Substitutions in a minibinder against a Bacillaceae pentapeptide repeat protein

The target is a pentapeptide repeat-containing protein from Bacillaceae.

Target sequence: MIKSDLKGSSFNGCIMDHTNFNSSDLSGVCFGNQIFRGTIFKHTGLKGTSFRNATFYNVSFKTDVKKAVFDGAKMDKLTYALLKGYKANLKNVTLI

Starting binder sequence: SNSSERIKQLIQEAKRRLQKQKEKVRKKARKSAKKKRAVKRILKQLDEQLEEAIDIVESSADDDDDEDDLIQFLRDVFSIIEEQMIQAERQIAR

A model of the two together, with the target as the first chain:
């Protein structure tokens, strides 16, 4: 059941290192405070998915990101530029 | 040349320049199996992100009609990718 997934997760280190979520449905999942390094979200359901306060290092988004939440996230310049090109909502994002 | 041609030329030039930088990074790692695996992973991710930038521009048929904005987006992304390849080269050298 997704409702217990990653809730209260605050993991030090790279939990999602080079993980490929191809064709996964992560709609409504909360990834708050997670660290993503080289992660791939390809054909991934992200409607209502929360990345609040997550950290991204070179993460690929080849999917619809318009309904995902990135408030408080931190990300490298390349990940930020691509998410902006995909029209993600990036109002409260910090570049690292 | 026309709008589409400027973008194609920019992409071709960037791919040639980045290929040269990739070869520099690979050369620095050739004596270590561990470093070769790390370099392969880094370069593969950067190639993925390069193709994302190209896909964004090529599918940009909607509200973003300004070719100069698309060109600037590509130049910015290509510059960041090259910078990260140079950084990877430096880290592999240590």
């Amino acid at each position: 059941m997704i409702k217990s997934d990653l809730k209260g997760s605050s993991f030090n280190g790279c939990i999602m290192d080079h993980t490929n979520f191809n064709s996964s449905d992560l709609s409504g999942v909360c990834f708050g405070n997670q660290i993503f390094r080289g992660t791939i979200f390809k054909h991934t359901g992200l409607k209502g998915t929360s990345f609040r306060n997550a950290t991204f290092y070179n993460v690929s988004f080849k999917t619809d990101v318009k309904k995902a939440v990135f408030d408080g996230a931190k990300m490298d310049k390349l990940t930020y530029a691509l998410l902006k090109g995909y029209k993600a909502n990036l109002k409260n994002v910090t570049l690292i | 040349s026309n709008s589409s041609e400027r973008i194609k030329q920019l992409i071709q030039e960037a791919k040639r320049r980045l290929q040269k930088q990739k070869e520099k990074v690979r050369k620095k790692a050739r004596k270590s199996a561990k470093k070769k695996r790390a370099v392969k992973r880094i370069l593969k991710q950067l190639d993925e992100q390069l193709e994302e930038a190209i896909d964004i521009v090529e599918s940009s048929a909607d509200d973003d009609d300004d070719e100069d904005d698309l060109i600037q987006f590509l130049r910015d992304v290509f510059s960041i990718i090259e910078e990260q390849m140079i950084q990877a080269e430096r880290q592999i050298a240590r």

All structures here are computed models, so every effect on binding is a prediction rather than a measurement.

Step 1. D55E+I80V alters the binder's Asp55 (helix 2), which grazes target Lys62, and Ile80 (helix 3), which packs against target Lys77 and Leu78. The predicted effect is strongly negative, and the starting design remains the running best. Glu55 brushes target Lys62 and Tyr86, while Val80 keeps the same partners. These contacts do not explain so large a drop.

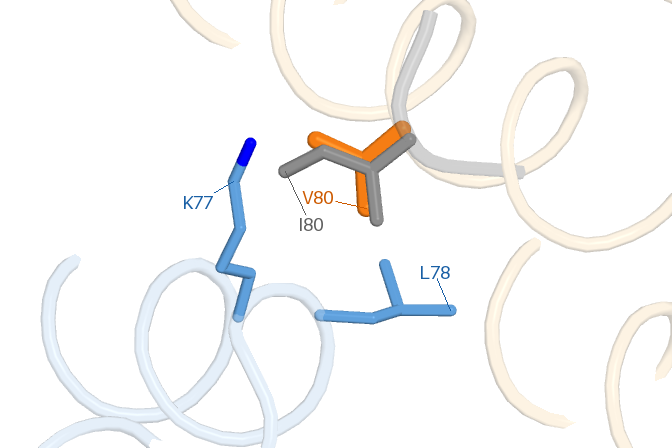
I80V beside target Lys77 and Leu78, with the old side chain in gray, the new one in orange and target residues in blue. Dashes in these pictures mark polar contacts in a single prediction; the discussion ignores those that don't recur across predictions.

Step 2. R41L+I80L replaces Arg41 in helix 2, which rests on target His18, and again Ile80. The calculation favors the pair, which becomes the running best. Both leucines retain their predecessors' partners, and new hydrogen bonds join binder Gln45 to the target's Thr39 backbone and binder Gln49 to target Thr79. The helices may sit better, though neither leucine can be credited alone.

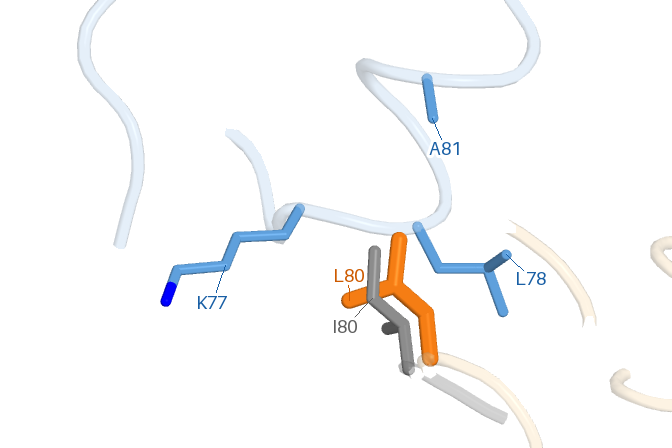
I80L with target Lys77, Leu78 and Ala81.

Step 3. In E52I+F73D, the outgoing Glu52 (helix 2) hydrogen-bonds to target Ser60 and the Phe61 and Lys62 backbone, and also packs against Leu82 and Tyr86. Phe73 (helix 3) grazes target Ala81, Leu82 and Gly85. The predicted effect is negative. Ile52 keeps the packing but cannot make the side-chain hydrogen bonds, Asp73 has no steady partner, and binder Gln49 loses bonds too. New salt bridges elsewhere apparently fail to compensate.

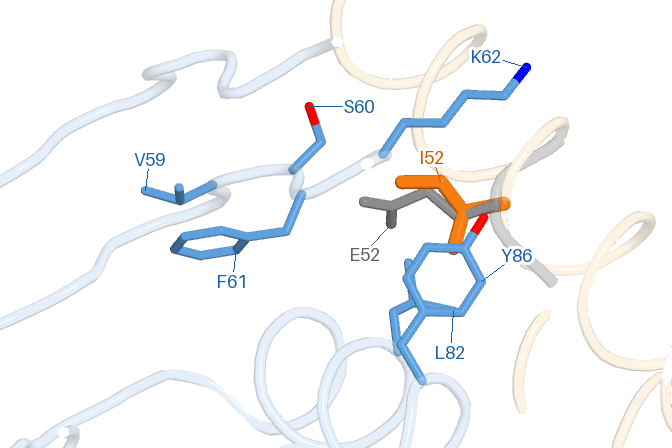
E52I among target residues Val59 to Lys62, Leu82 and Tyr86.

Step 4. Q45E+E51P acts on helix 2, where Gln45 packs on target Gly38 and Asn58 and bonds to the Thr39 and Asn58 backbone, and Glu51 just reaches target Lys62. This pair is disfavored by the calculation. Glu45 bonds to target His18 and Asn58, Pro51 makes no steady contact, and binder Gln49 loses its hold on target Asn58 and Val59. Proline, lacking a backbone NH, may also distort the helix.

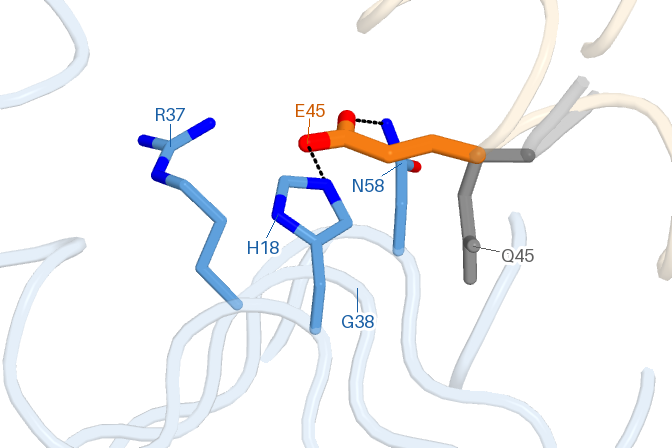
Q45E near target His18, Arg37, Gly38 and Asn58, with the old binder laid onto the new pose.

Step 5. Q49N+I56D also falls in helix 2. Gln49 hydrogen-bonds to target Asn58, Thr79 and the Val59 backbone while packing on Leu78 and Leu82; Ile56 covers target Leu82, Gly85 and Tyr86. The calculation strongly disfavors the change. Asn49 loses those bonds, probably because it is too short, and Asp56 retains only target Tyr86, placing a charge beside a largely nonpolar patch. Either could account for the result.

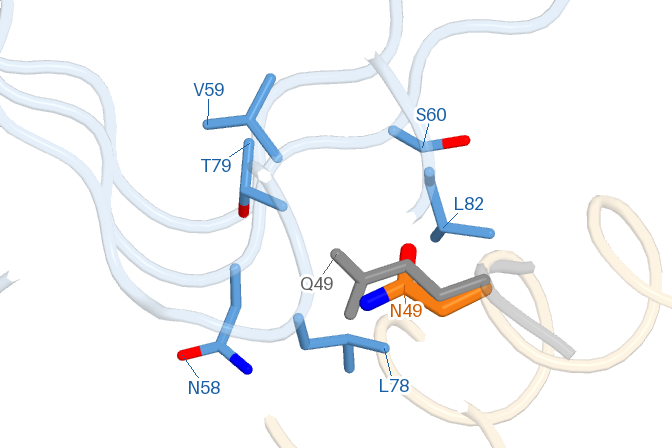
Q49N with target Asn58 to Ser60, Leu78, Thr79 and Leu82.

Step 6. E52L+I81Y replaces Glu52, bonded to the target's Ser60–Lys62 loop, and Ile81 in helix 3, which touches target Leu78. The predicted effect is strongly negative. Leu52 packs against the loop without hydrogen bonds, and Tyr81 makes no steady contact. As in step 3, nonpolar packing seems a poor replacement for a carboxylate, although the tyrosine may contribute.

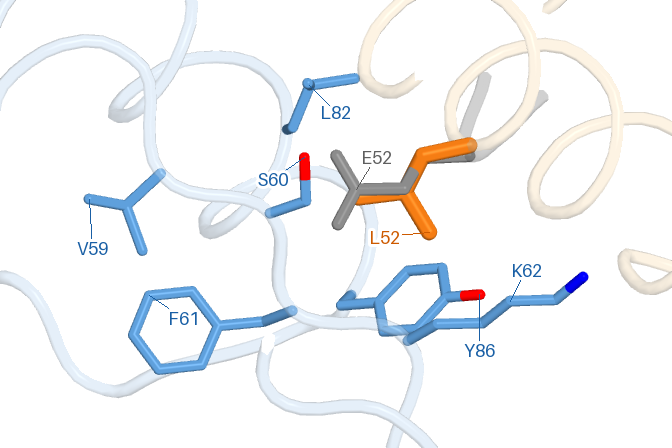
E52L among target Val59 to Lys62, Leu82 and Tyr86.

Step 7. Q49F+D55A removes Gln49, with its bonds to target Asn58, Val59 and Thr79, and Asp55, which in the running best forms a salt bridge with target Lys62. The calculation disfavors the pair. Phe49 packs against target Asn58 to Ser60, Leu78 and Leu82, but the hydrogen bonds are gone, as is the salt bridge. The ring probably fills the space without satisfying its polar groups.

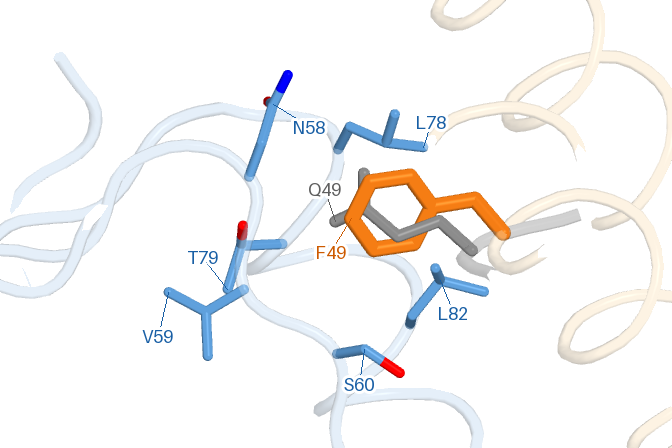
Q49F between target Asn58 to Ser60 and Leu78, Thr79 and Leu82.

Step 8. I81L exchanges the isoleucine resting on target Leu78 for its isomer. The predicted effect is neutral, and Ile81 stays. Leu81 makes the same contact, suggesting that either aliphatic shape serves here.

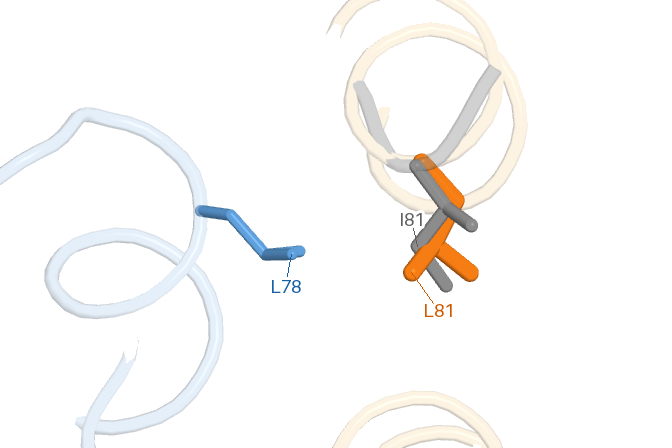
I81L beside target Leu78.

Step 9. Q45I replaces the glutamine that lies on target Gly38 and Asn58 and bonds to the Thr39 and Asn58 backbone. The predicted effect is positive, and Ile45 joins the running best. It gives up the hydrogen bonds but packs on target Ile40 as well as Gly38 and Asn58. Because the substitution stands alone, the gain belongs to it, probably through a close nonpolar fit against these loops.

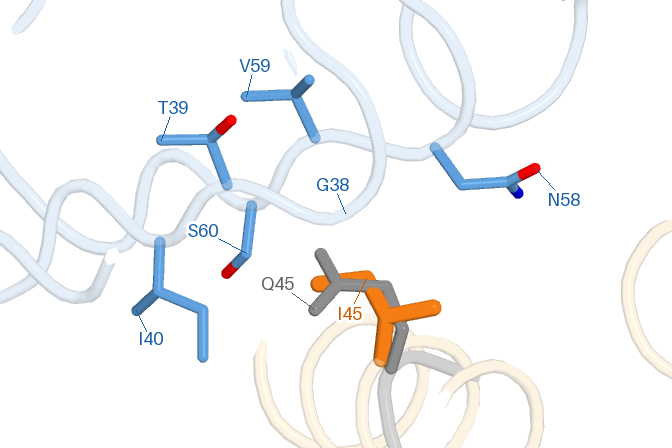
Q45I against target Gly38 to Ile40 and Asn58 to Ser60.

Step 10. I42Q+E52Y changes Ile42 in helix 2, which grazes target Asn58, and Glu52, here bonded to target Ser60 and the Phe61 backbone. The pair is strongly disfavored by the calculation. Gln42 has no steady contact. Tyr52 loses both the bonds and the packing on target Leu82, while binder Gln49 no longer bonds to target Asn58 or Thr79. The bulky ring may disturb the neighboring polar network.

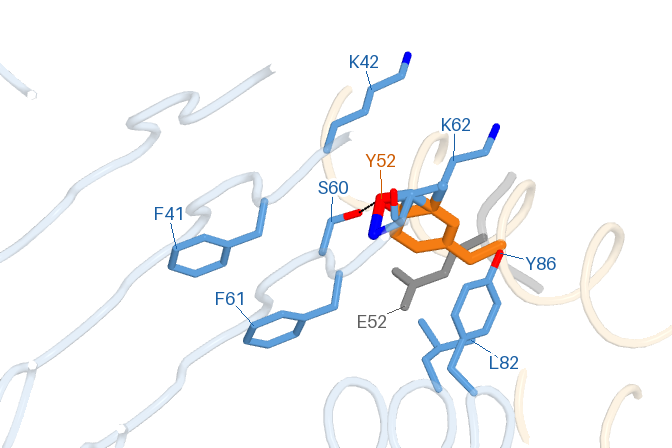
E52Y with target Phe41, Lys42, Ser60 to Lys62, Leu82 and Tyr86.

Step 11. L80W+Q84L alters helix 3, where Leu80 packs on target Lys77 and Leu78 and Gln84 hydrogen-bonds to target Asn58. The calculation shows essentially no change, so neither is kept. Trp80 additionally reaches target Ala81, whereas Leu84 only brushes Asn58 and Leu78. Extra packing may offset the lost bond, or both positions may simply be tolerant.

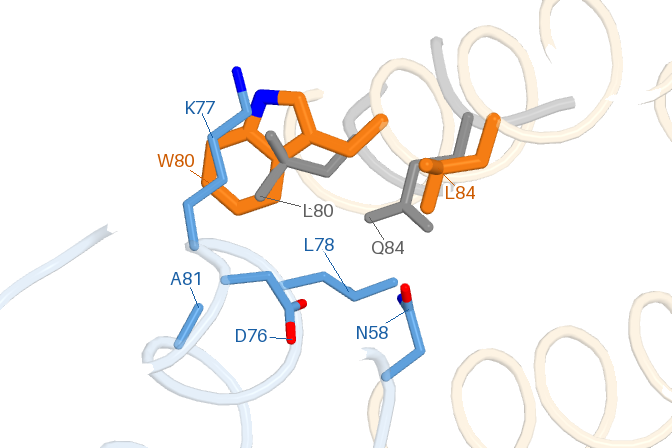
L80W and Q84L with target Asn58, Asp76 to Leu78 and Ala81.

Step 12. A53Y+I56A swaps Ala53 in helix 2, in light contact with target Leu82, and Ile56, which lies across target Leu82, Gly85 and Tyr86. The predicted effect is strongly negative. The model no longer places the binder reliably, so new contacts cannot be assigned. Crowding by Tyr53 and loss of nonpolar cover at position 56 are both plausible causes.

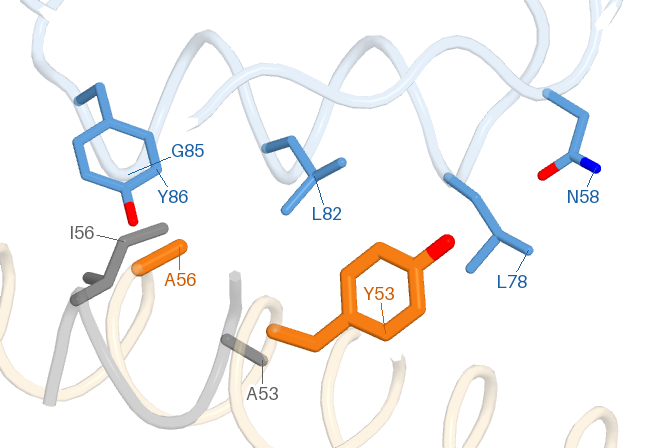
I56A and A53Y with target Asn58, Leu78, Leu82, Gly85 and Tyr86.

Step 13. L46M+V77F replaces Leu46 (helix 2), which skims target Asn58 and Leu78, and Val77 (helix 3), which packs on target Leu82. The calculation disfavors this combination. Met46 has no steady partner. Phe77 spreads over target Leu78, Ala81 and Leu82, but binder Gln49 loses its packing on Leu78, so the ring may displace useful contact as it adds its own.

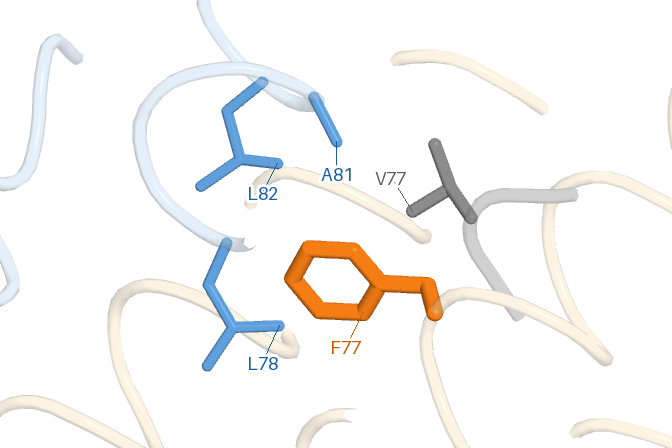
V77F against target Leu78, Ala81 and Leu82.

Step 14. L41K+I45W changes Leu41, on target His18, and Ile45, on target Gly38, Ile40 and Asn58. Its predicted effect is negative. Lys41 leaves target His18, and Trp45 trades Ile40 for Val59 and Ser60, while binder Gln49 loses contact with target Asn58. The indole may be too large to share this area with the glutamine.

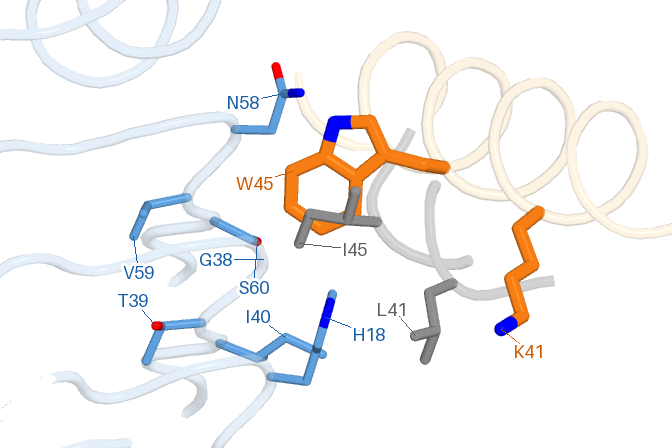
I45W and L41K with target His18, Gly38 to Ile40 and Asn58 to Ser60.

Step 15. I45L alone changes the side-chain shape over target Gly38, Ile40 and Asn58. It is strongly disfavored by the calculation. Leu45 retains only Asn58; binder Glu48 also loses target Ile40, and binder Gln49 its bond to target Thr79. Since the two residues are isomers, the fit probably depends on isoleucine's branching next to the backbone rather than on hydrophobicity alone.

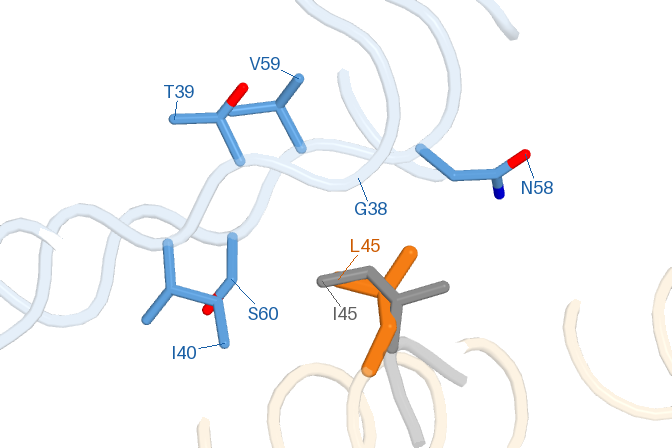
I45L against target Gly38 to Ile40 and Asn58 to Ser60.

Step 16. E52D+Q84E replaces Glu52, bonded to target Ser60 and the Phe61 backbone, and Gln84, bonded to target Asn58. The predicted effect is positive, and both enter the running best. Asp52 preserves the loop bonds and adds one from its own backbone to target Tyr86, while binder Gln49 gains packing on target Val59 and Ser60. Glu84 loses its bond and sits near the like charge of target Asp76. The shorter acid at 52 may draw helix 2 closer, but its contribution is not isolated.

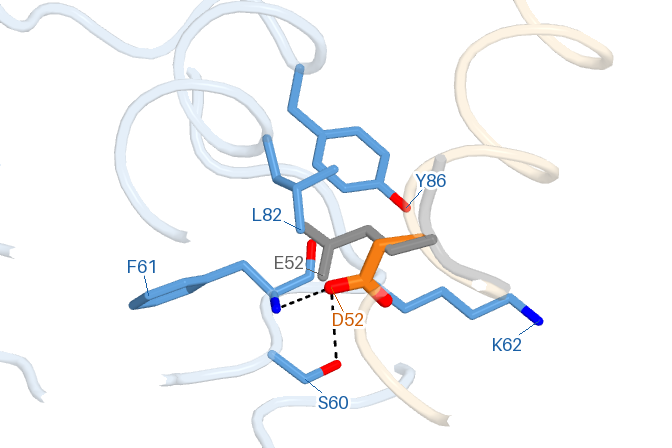
E52D with target Ser60 to Lys62, Leu82 and Tyr86.

Step 17. I45V+Q49M alters Ile45, now on target Gly38, Asn58 and Ser60, and Gln49, still bonded to target Asn58, Val59 and Thr79. The predicted effect is negligible, and the running best is unchanged. Val45 touches only target Gly38, while Met49 packs along Asn58 to Ser60, Leu78, Thr79 and Leu82. A flexible, uncharged chain of about glutamine's length can apparently make up for the bonds, at least alongside valine.

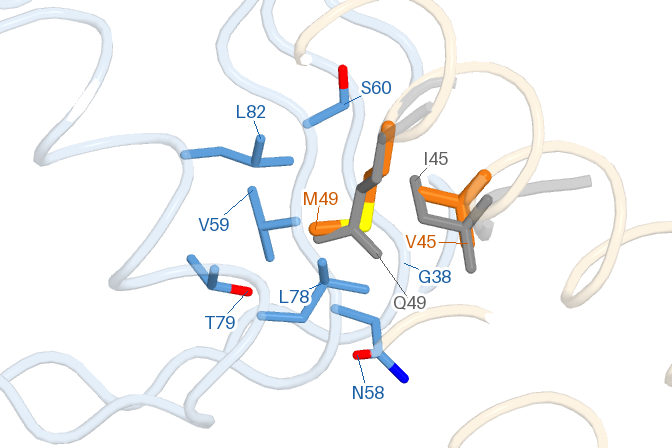
Q49M and I45V with target Gly38, Asn58 to Ser60, Leu78, Thr79 and Leu82.

Step 18. L41N+Q49K substitutes Leu41, on target His18, and Gln49, between the target's Asn58 loop and Leu78 helix. The calculation strongly disfavors the pair. Asn41 still touches target His18, and Lys49 bonds to target Asn58 and Thr79 and forms a salt bridge with Asp76. However, the bond to the target's Val59 backbone disappears, as do those from binder Asp52 to target Phe61 and Tyr86. Partly burying a charge may cost more than the salt bridge returns.

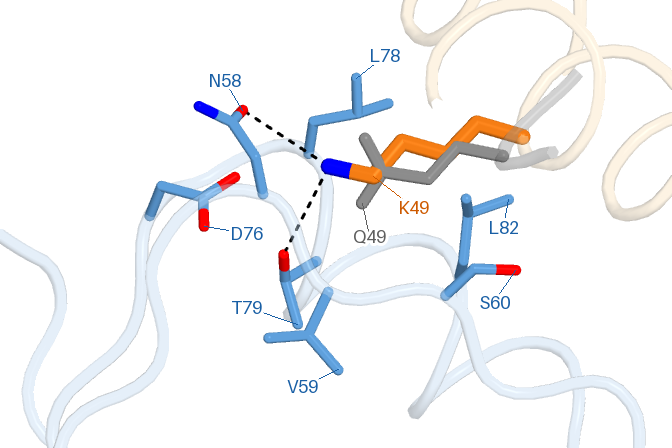
Q49K with target Asn58 to Ser60, Asp76, Leu78, Thr79 and Leu82.

Step 19. I42F enlarges a residue that only grazes target Asn58. The calculation is indifferent, and Ile42 stays. Phe42 makes no steady contact, consistent with a position at the margin of the interface.

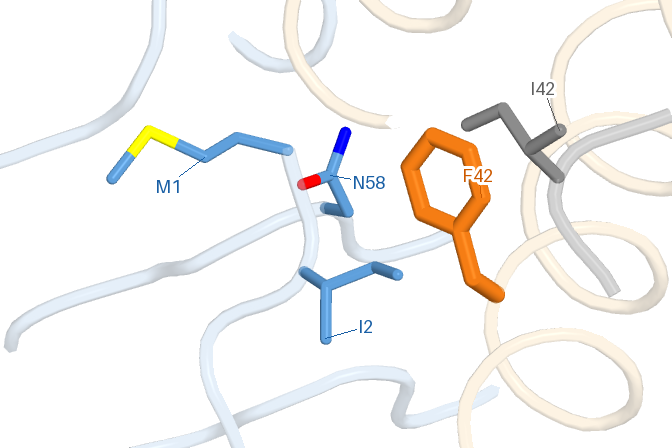
I42F with target Met1, Ile2 and Asn58.

The best design overall is that of step 16, carrying R41L+Q45I+E52D+I80L+Q84E. The calculation strongly favors it over the start and models its interface with confidence.

Final binder sequence: SNSSERIKQLIQEAKRRLQKQKEKVRKKARKSAKKKRAVKLILKILDEQLEDAIDIVESSADDDDDEDDLIQFLRDVFSLIEEEMIQAERQIAR

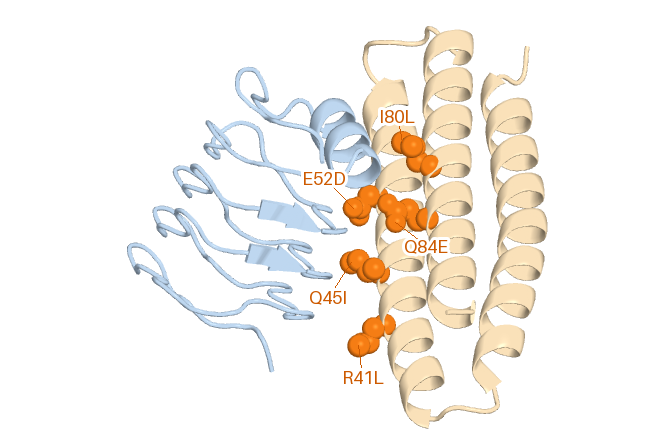
The final complex, with the target in pale blue, the binder in pale orange and side chains that differ from the start as orange spheres.

The predictions favor a binder whose helix 2 carries the interface, with a polar center and aliphatic flanks. Position 45, over target Gly38 and Asn58, does best with isoleucine. Position 49 suits glutamine, bonding to target Asn58, Val59 and Thr79, with methionine a possible alternative. Position 52 suits an acid, aspartate in the best design, bonding to target Ser60 and the Phe61 backbone. Ile56 covers target Leu82, Gly85 and Tyr86, with binder Asp55 beside target Lys62 and Tyr86 and binder Leu41 on target His18. Helix 3 adds nonpolar packing on the target's Lys77–Leu82 stretch through positions 77, 80 and 81.

The clearest substitution to avoid is leucine at 45. Evidence from paired substitutions also weighs against tryptophan or glutamate at 45; asparagine, phenylalanine or lysine at 49; nonpolar or aromatic residues at 52; a small or charged residue at 56; and proline within helix 2. Added bulk or a new salt bridge is not generally favored when the hydrogen bonds at 49 and 52 are disturbed.